# Nanobody mutations at the surface of PrtN

The target is the pyocin activator protein PrtN.

Target sequence: MSNTFAMLLAKHKATSLSLTEVREGYFPHLKTDKSLRALITKGEIKLPTFKAHPSRVAPLRVRVEDLATYLDTQAQTAA

Starting nanobody, numbered sequentially along the chain: QVQLQESGGGLVQPGGSLRLSCAASGTGSFFLGAGWYRQAPGKERELVASINILGVADYAESVEGRFTISRDNVKNTLYLQMNSLKPEDTAMYYCRDFVDKSWGQGTQVTVSS

Modelled complex:
Amino acid sequence: MSNTFAMLLAKHKATSLSLTEVREGYFPHLKTDKSLRALITKGEIKLPTFKAHPSRVAPLRVRVEDLATYLDTQAQTAA
Amino acid sequence: QVQLQESGGGLVQPGGSLRLSCAASGTGSFFLGAGWYRQAPGKERELVASINILGVADYAESVEGRFTISRDNVKNTLYLQMNSLKPEDTAMYYCRDFVDKSWGQGTQVTVSS
Repeated sequence: MSNTFAMLLAKHKATSLSLTEVREGYFPHLKTDKSLRALITKGEIKLPTFKAHPSRVAPLRVRVEDLATYLDTQAQTAA
Repeated sequence: QVQLQESGGGLVQPGGSLRLSCAASGTGSFFLGAGWYRQAPGKERELVASINILGVADYAESVEGRFTISRDNVKNTLYLQMNSLKPEDTAMYYCRDFVDKSWGQGTQVTVSS
């Protein structure tokens, strides 16, 4: 259904991405993962994250479906 | 793996214009986020223009108002229109696919009187 979700799946060939992959691909103006994480924590970037393993130190990941939803929402408000 | 080929560089006088092209081919060759970088001799590569999946462009301050990035989704081609060229714009220009992190071989732009 979502063109954005289908395009992201075809391009990344994965159903989730690391926070680094999200930053480099979609927020290239942010130079550190810490910057992206801070904006997500503040709610300025409304992008759900998860850990693949329940560990305090496990890295954050983003589901491609949630990234697609975020990008589609931004497209509607950018018009 | 995406393969990128830049073209359109050349020698031009100050105030002139050039249009760079970056053709993408190979598996996953369509652009979502992409940009143009340049590298002058002895300097690091710098991002001069980017376009995101939404089609929103962003520019380095040094080129804003003079350069325009665009994307053709049918041809899988990224463009950089460069107007009002200055000698400071002399550099090797590279395109990049931000998702695949591919680089092209570059195209030389030389601005001199």

All structures and outcomes here are computed predictions, and none has been tested at the bench.

## The CDR1 and CDR2 contacts

Variant T27E is predicted to enhance affinity over the starting design. In CDR1, T27 only grazes target K13, whereas glutamate has the reach and the charge to form a salt bridge with it. CDR2 also settles differently: binder L54 trades target Q74 for L71 and D72, binder V56 picks up target A75, and binder I53 leaves target L71. The salt bridge is the simplest explanation, though the repacking may contribute. T27E is carried forward.

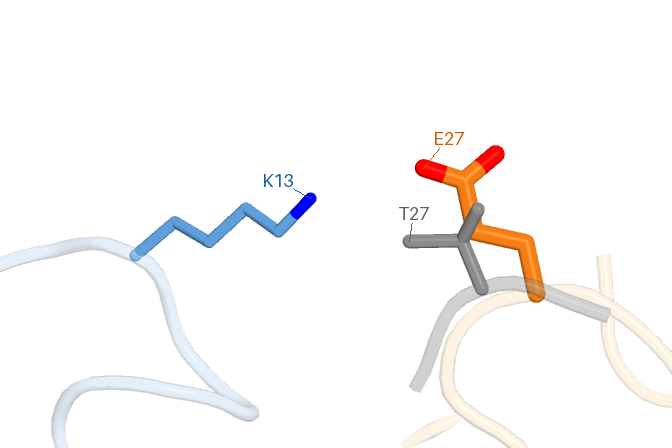
T27E beside target K13, with the old side chain in gray, the new one in orange and the target in blue. In every panel, a dashed line is a polar contact in that particular model; the text goes by what most predictions agree on, which may be fewer bonds.

Honestly, the F30G mutant looks like a large step backward in predicted binding. F30 in CDR1 lies against target M7, A10 and K11, and its backbone hydrogen bonds to that lysine. With glycine, the binder cannot be placed reliably. Losing the ring probably removes a hydrophobic anchor and loosens the loop as well, so F30 stays.

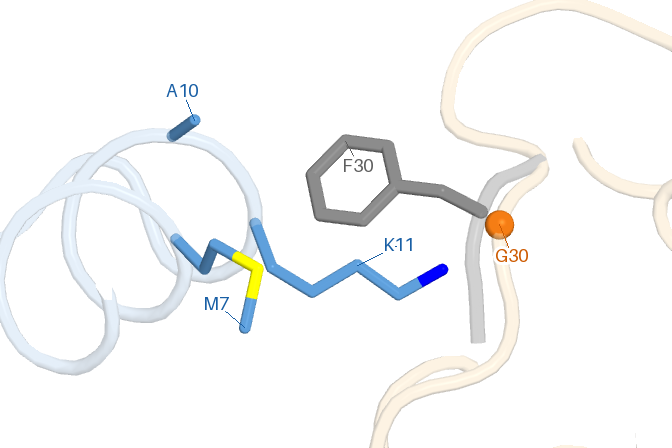
F30G with target M7, A10 and K11.

The modeled complex suggests that L54Q leaves binding about where it is in the best design so far. L54 in CDR2 rests on target L71, D72 and A75. Glutamine keeps the A75 contact and hydrogen bonds to D72, but gives up L71, while binder V56 comes away from target A75 and A78. The polar gain seems roughly to cancel the lost packing, and leucine is retained.

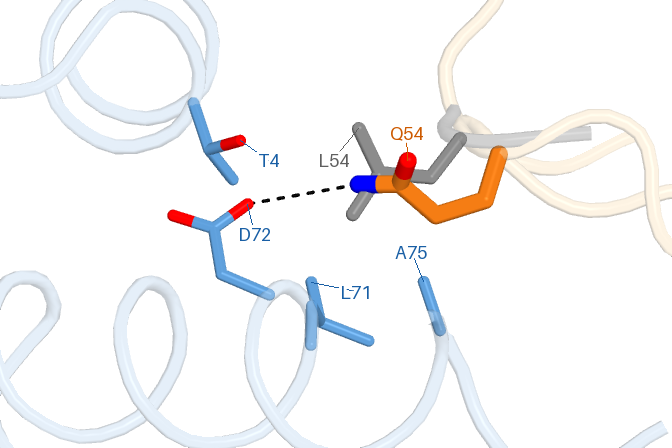
L54Q with target T4, L71, D72 and A75.

Consider V56G: predicted affinity falls far below that of the best design so far. This CDR2 valine covers target A75 and A78, small nonpolar residues about a helical turn apart. Glycine has no side chain to lay on them, which may be the trouble, although there is no trustworthy complex to inspect. The mutation is dropped.

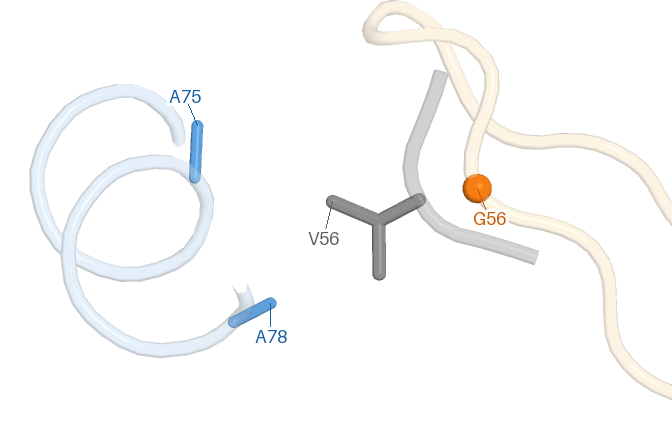
V56G with target A75 and A78.

The predicted effect of G28D is that binding gets stronger. G28 in CDR1 offers only a backbone hydrogen bond to target K11. Aspartate preserves that bond and adds a salt bridge to target K13, so the gain plausibly comes from a new charge pair at no cost to the backbone contact. G28D joins T27E in the best design so far.

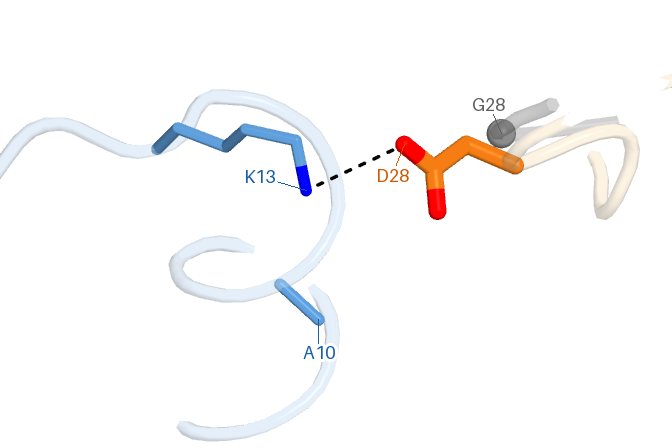
G28D with target A10 and K13.

## Around binder positions 32, 33 and 56

Variant L32F is predicted to lower affinity sharply. L32 in CDR1 sits against target M7, L8 and K11, and phenylalanine touches the same residues. The losses are nearby: binder D28 gives up both its hydrogen bond to target K11 and its salt bridge to K13, and binder F30 leaves target A10. The larger ring apparently fits only by disturbing the rest of the loop, and it is not kept.

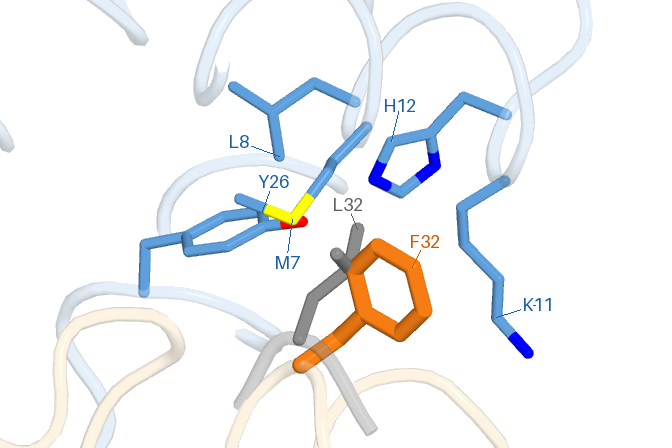
L32F with target M7, L8, K11, H12 and Y26.

Frankly, the V56L mutant looks much worse in the model than the best design so far. Valine contacts target A75 here, while leucine contacts A78 instead, and the hydrogen bond from binder N52 to target Q74 disappears. Both side chains are hydrophobic, so shape is the likelier issue, with the longer one perhaps shifting CDR2 on the helix. Valine remains.

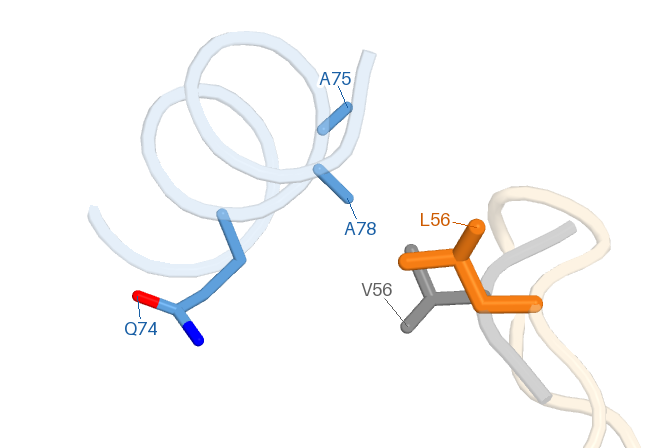
V56L with target Q74, A75 and A78.

The modeled complex suggests that L32R greatly loosens binding. Arginine abandons leucine's site on target M7, L8 and K11 and lies against target P28, with the whole binder docked differently. A long, charged side chain probably suits neither the nonpolar patch nor the adjacent lysine. Together with L32F, this argues for a modestly sized aliphatic residue, and L32 stays.

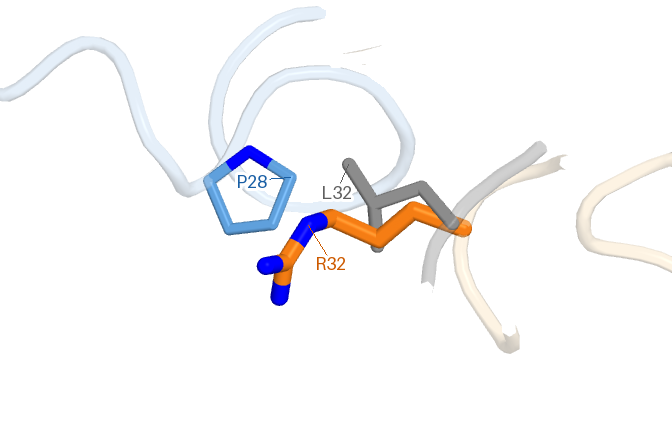
L32R with target P28, the earlier binder superimposed on the new pose.

Take G33N: the computed affinity is far lower than for the best design so far. G33 in CDR1 just brushes target G25, and the asparagine mutant yields no dependable binding geometry. So slight a contact does not explain the result. There may be no room for a side chain, or the backbone may need glycine's flexibility. Glycine is retained.

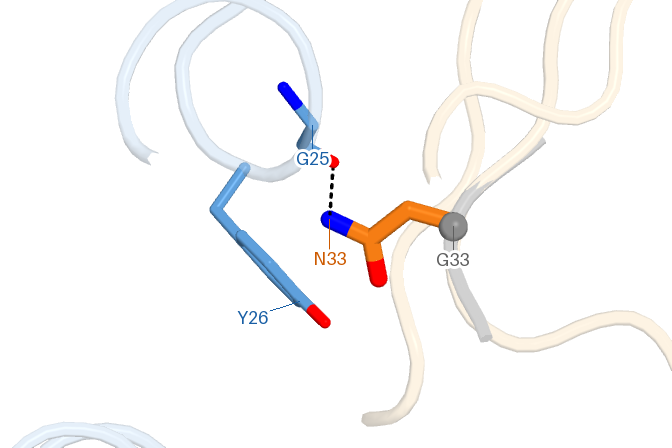
G33N with target G25 and Y26.

## The CDR3 face

The likely effect of V99I, according to the model, is stronger binding. V99 in CDR3 leans on target K11 and H12. Isoleucine holds both and also reaches target G25 and Y26. Its extra carbon seems to fill space between these two helical stretches while preserving valine's branching near the backbone. V99I is carried forward with T27E/G28D.

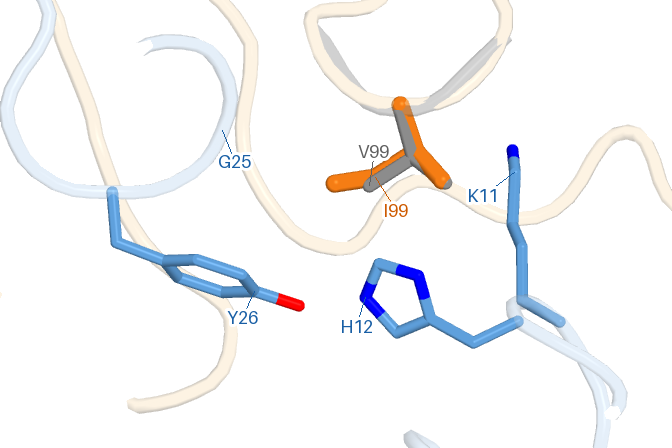
V99I with target K11, H12, G25 and Y26.

Variant F98Y is predicted to be strongly affinity-lowering. Either ring at this CDR3 position lies over target G25 and P28, and the only contact lost is between binder V56 and target A78. That hardly accounts for so large a drop. The added hydroxyl may be poorly accommodated, but this is a guess. F98 stays.

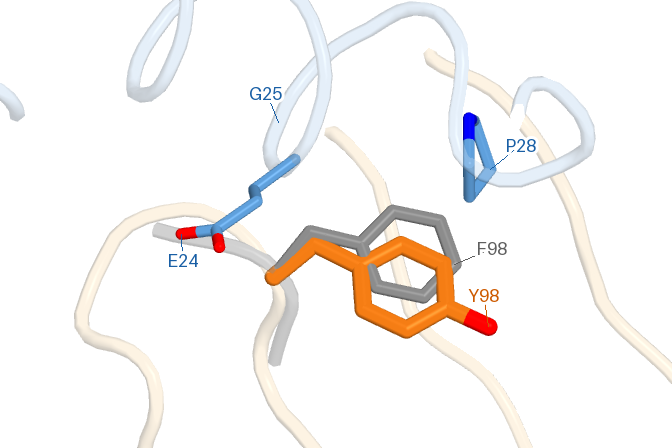
F98Y with target E24, G25 and P28.

The K101L mutant honestly looks like a major setback for predicted binding. K101 in CDR3 forms a salt bridge with target E24, which leucine cannot do, and no convincing complex emerges for the mutant. The charge pair probably helps hold this loop in position, so lysine is kept.

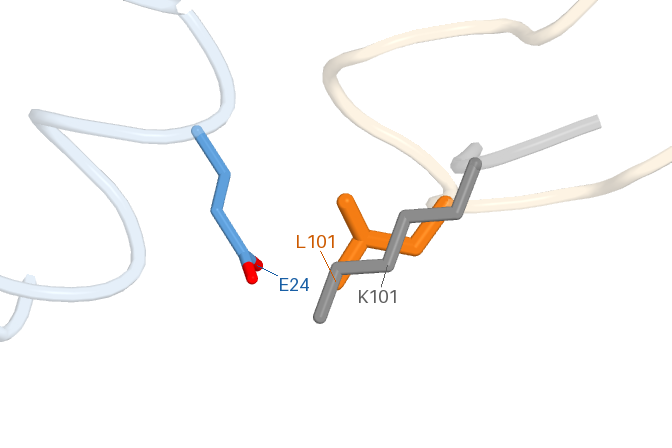
K101L with target E24.

## Hydrophobic contacts across the loops

The modeled complex suggests that V56P binds far more loosely than the best design so far. Valine at this stage spans target Q74, A75 and A78, whereas proline only skims A78. Binder I53 gains target L71, but binder N52 loses its hydrogen bond to target Q74 and binder F30 loses target A10. Proline's ring presumably cannot reproduce valine's fit and may also strain the backbone. It is not adopted.

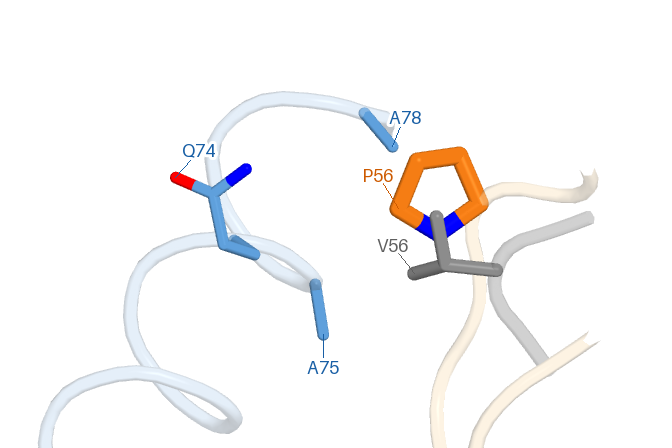
V56P with target Q74, A75 and A78.

Consider I99W: expected affinity drops steeply. Isoleucine bridges target K11, H12, G25 and Y26, but tryptophan manages only a glancing contact with K11. CDR1 suffers too, as binder D28 loses its hydrogen bond and salt bridge and F30 leaves target A10. The space that accepts an extra carbon appears too small for an indole, and I99 stays.

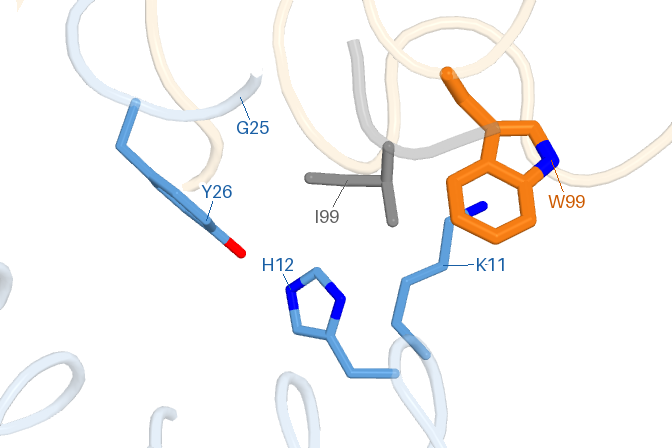
I99W with target K11, H12, G25 and Y26.

The computed effect of F30E is that binding gets much weaker. Glutamate hardly reaches target K11, giving up the ring's packing on M7, A10 and K11 along with the backbone hydrogen bond. Binder L32 also lifts off target M7 and L8, and binder D97 loses its salt bridge to target K11. Acidic residues are favored at binder positions 27 and 28, but this mutant and F30G both suggest that position 30 needs hydrophobic bulk. Phenylalanine is retained.

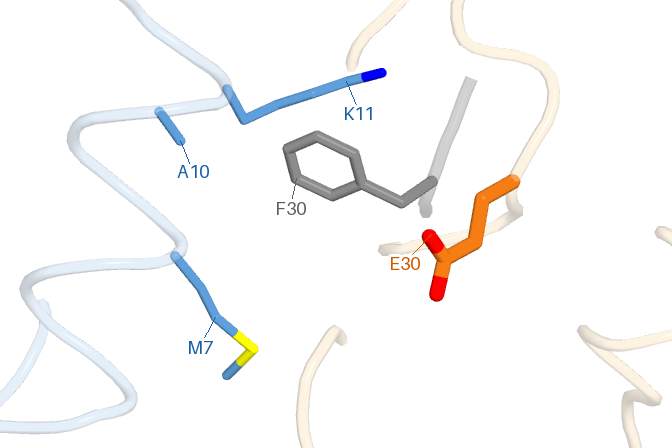
F30E with target M7, A10 and K11.

Variant V56I is predicted to reduce affinity substantially. Valine's packing on target Q74, A75 and A78 dwindles to a marginal contact with A78. Binder I53 and L54 gain target L71 and Q74, respectively, but binder F30 leaves target A10 and binder N52 again loses its hydrogen bond to target Q74. Leucine, proline and isoleucine all break that bond, which suggests that valine's particular shape seats CDR2. The mutation is discarded.

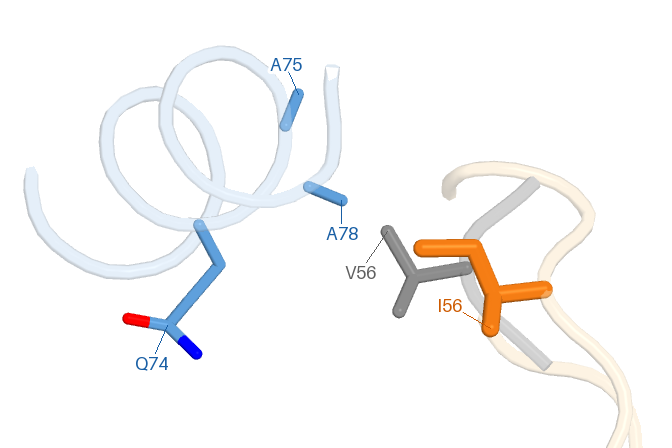
V56I with target Q74, A75 and A78.

## The interface as a whole

The best design overall is T27E/G28D/V99I. It is predicted to bind far better than the starting nanobody, and its interface is modeled with confidence.

Final sequence: QVQLQESGGGLVQPGGSLRLSCAASGEDSFFLGAGWYRQAPGKERELVASINILGVADYAESVEGRFTISRDNVKNTLYLQMNSLKPEDTAMYYCRDFIDKSWGQGTQVTVSS

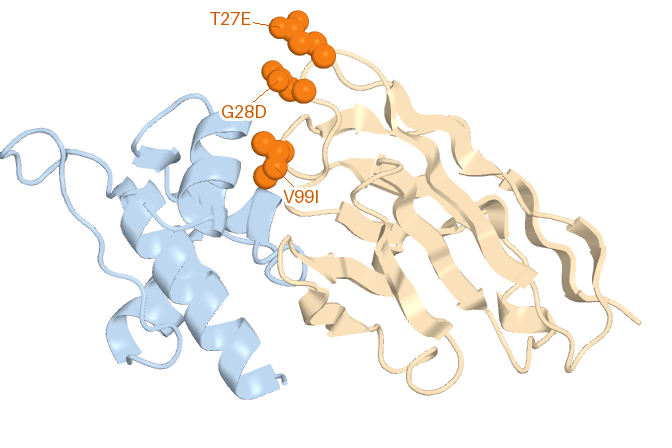
The whole final complex, with the target in pale blue, the binder in pale orange and the T27E/G28D/V99I side chains as orange spheres.

The predictions favor a binder that surrounds target K11, with backbone hydrogen bonds from D28 and F30, a salt bridge from D97, and packing from F30, L32 and I99. They also favor complementary charges: acidic residues at binder positions 27 and 28 near target K13, where D28 holds the salt bridge in the final model, and lysine at 101 opposite target E24.

The nonpolar positions appear to need a close fit. On the binder, the models prefer phenylalanine at 30 and leucine at 32 against the helix bearing target M7, phenylalanine at 98 over target G25 and P28, and isoleucine at 99. They keep glycine at 33 and valine at 56, with N52 hydrogen bonded to target Q74. Binder position 54 is more forgiving, accepting glutamine about as well as leucine.

They argue against stripping the side chains at 30 and 56, putting charge at 30 or 32, removing it at 101, or forcing rings into 32 and 99. Even conservative mutations deserve caution, since the same valine-to-isoleucine change improves predicted binding at 99 and greatly weakens it at 56.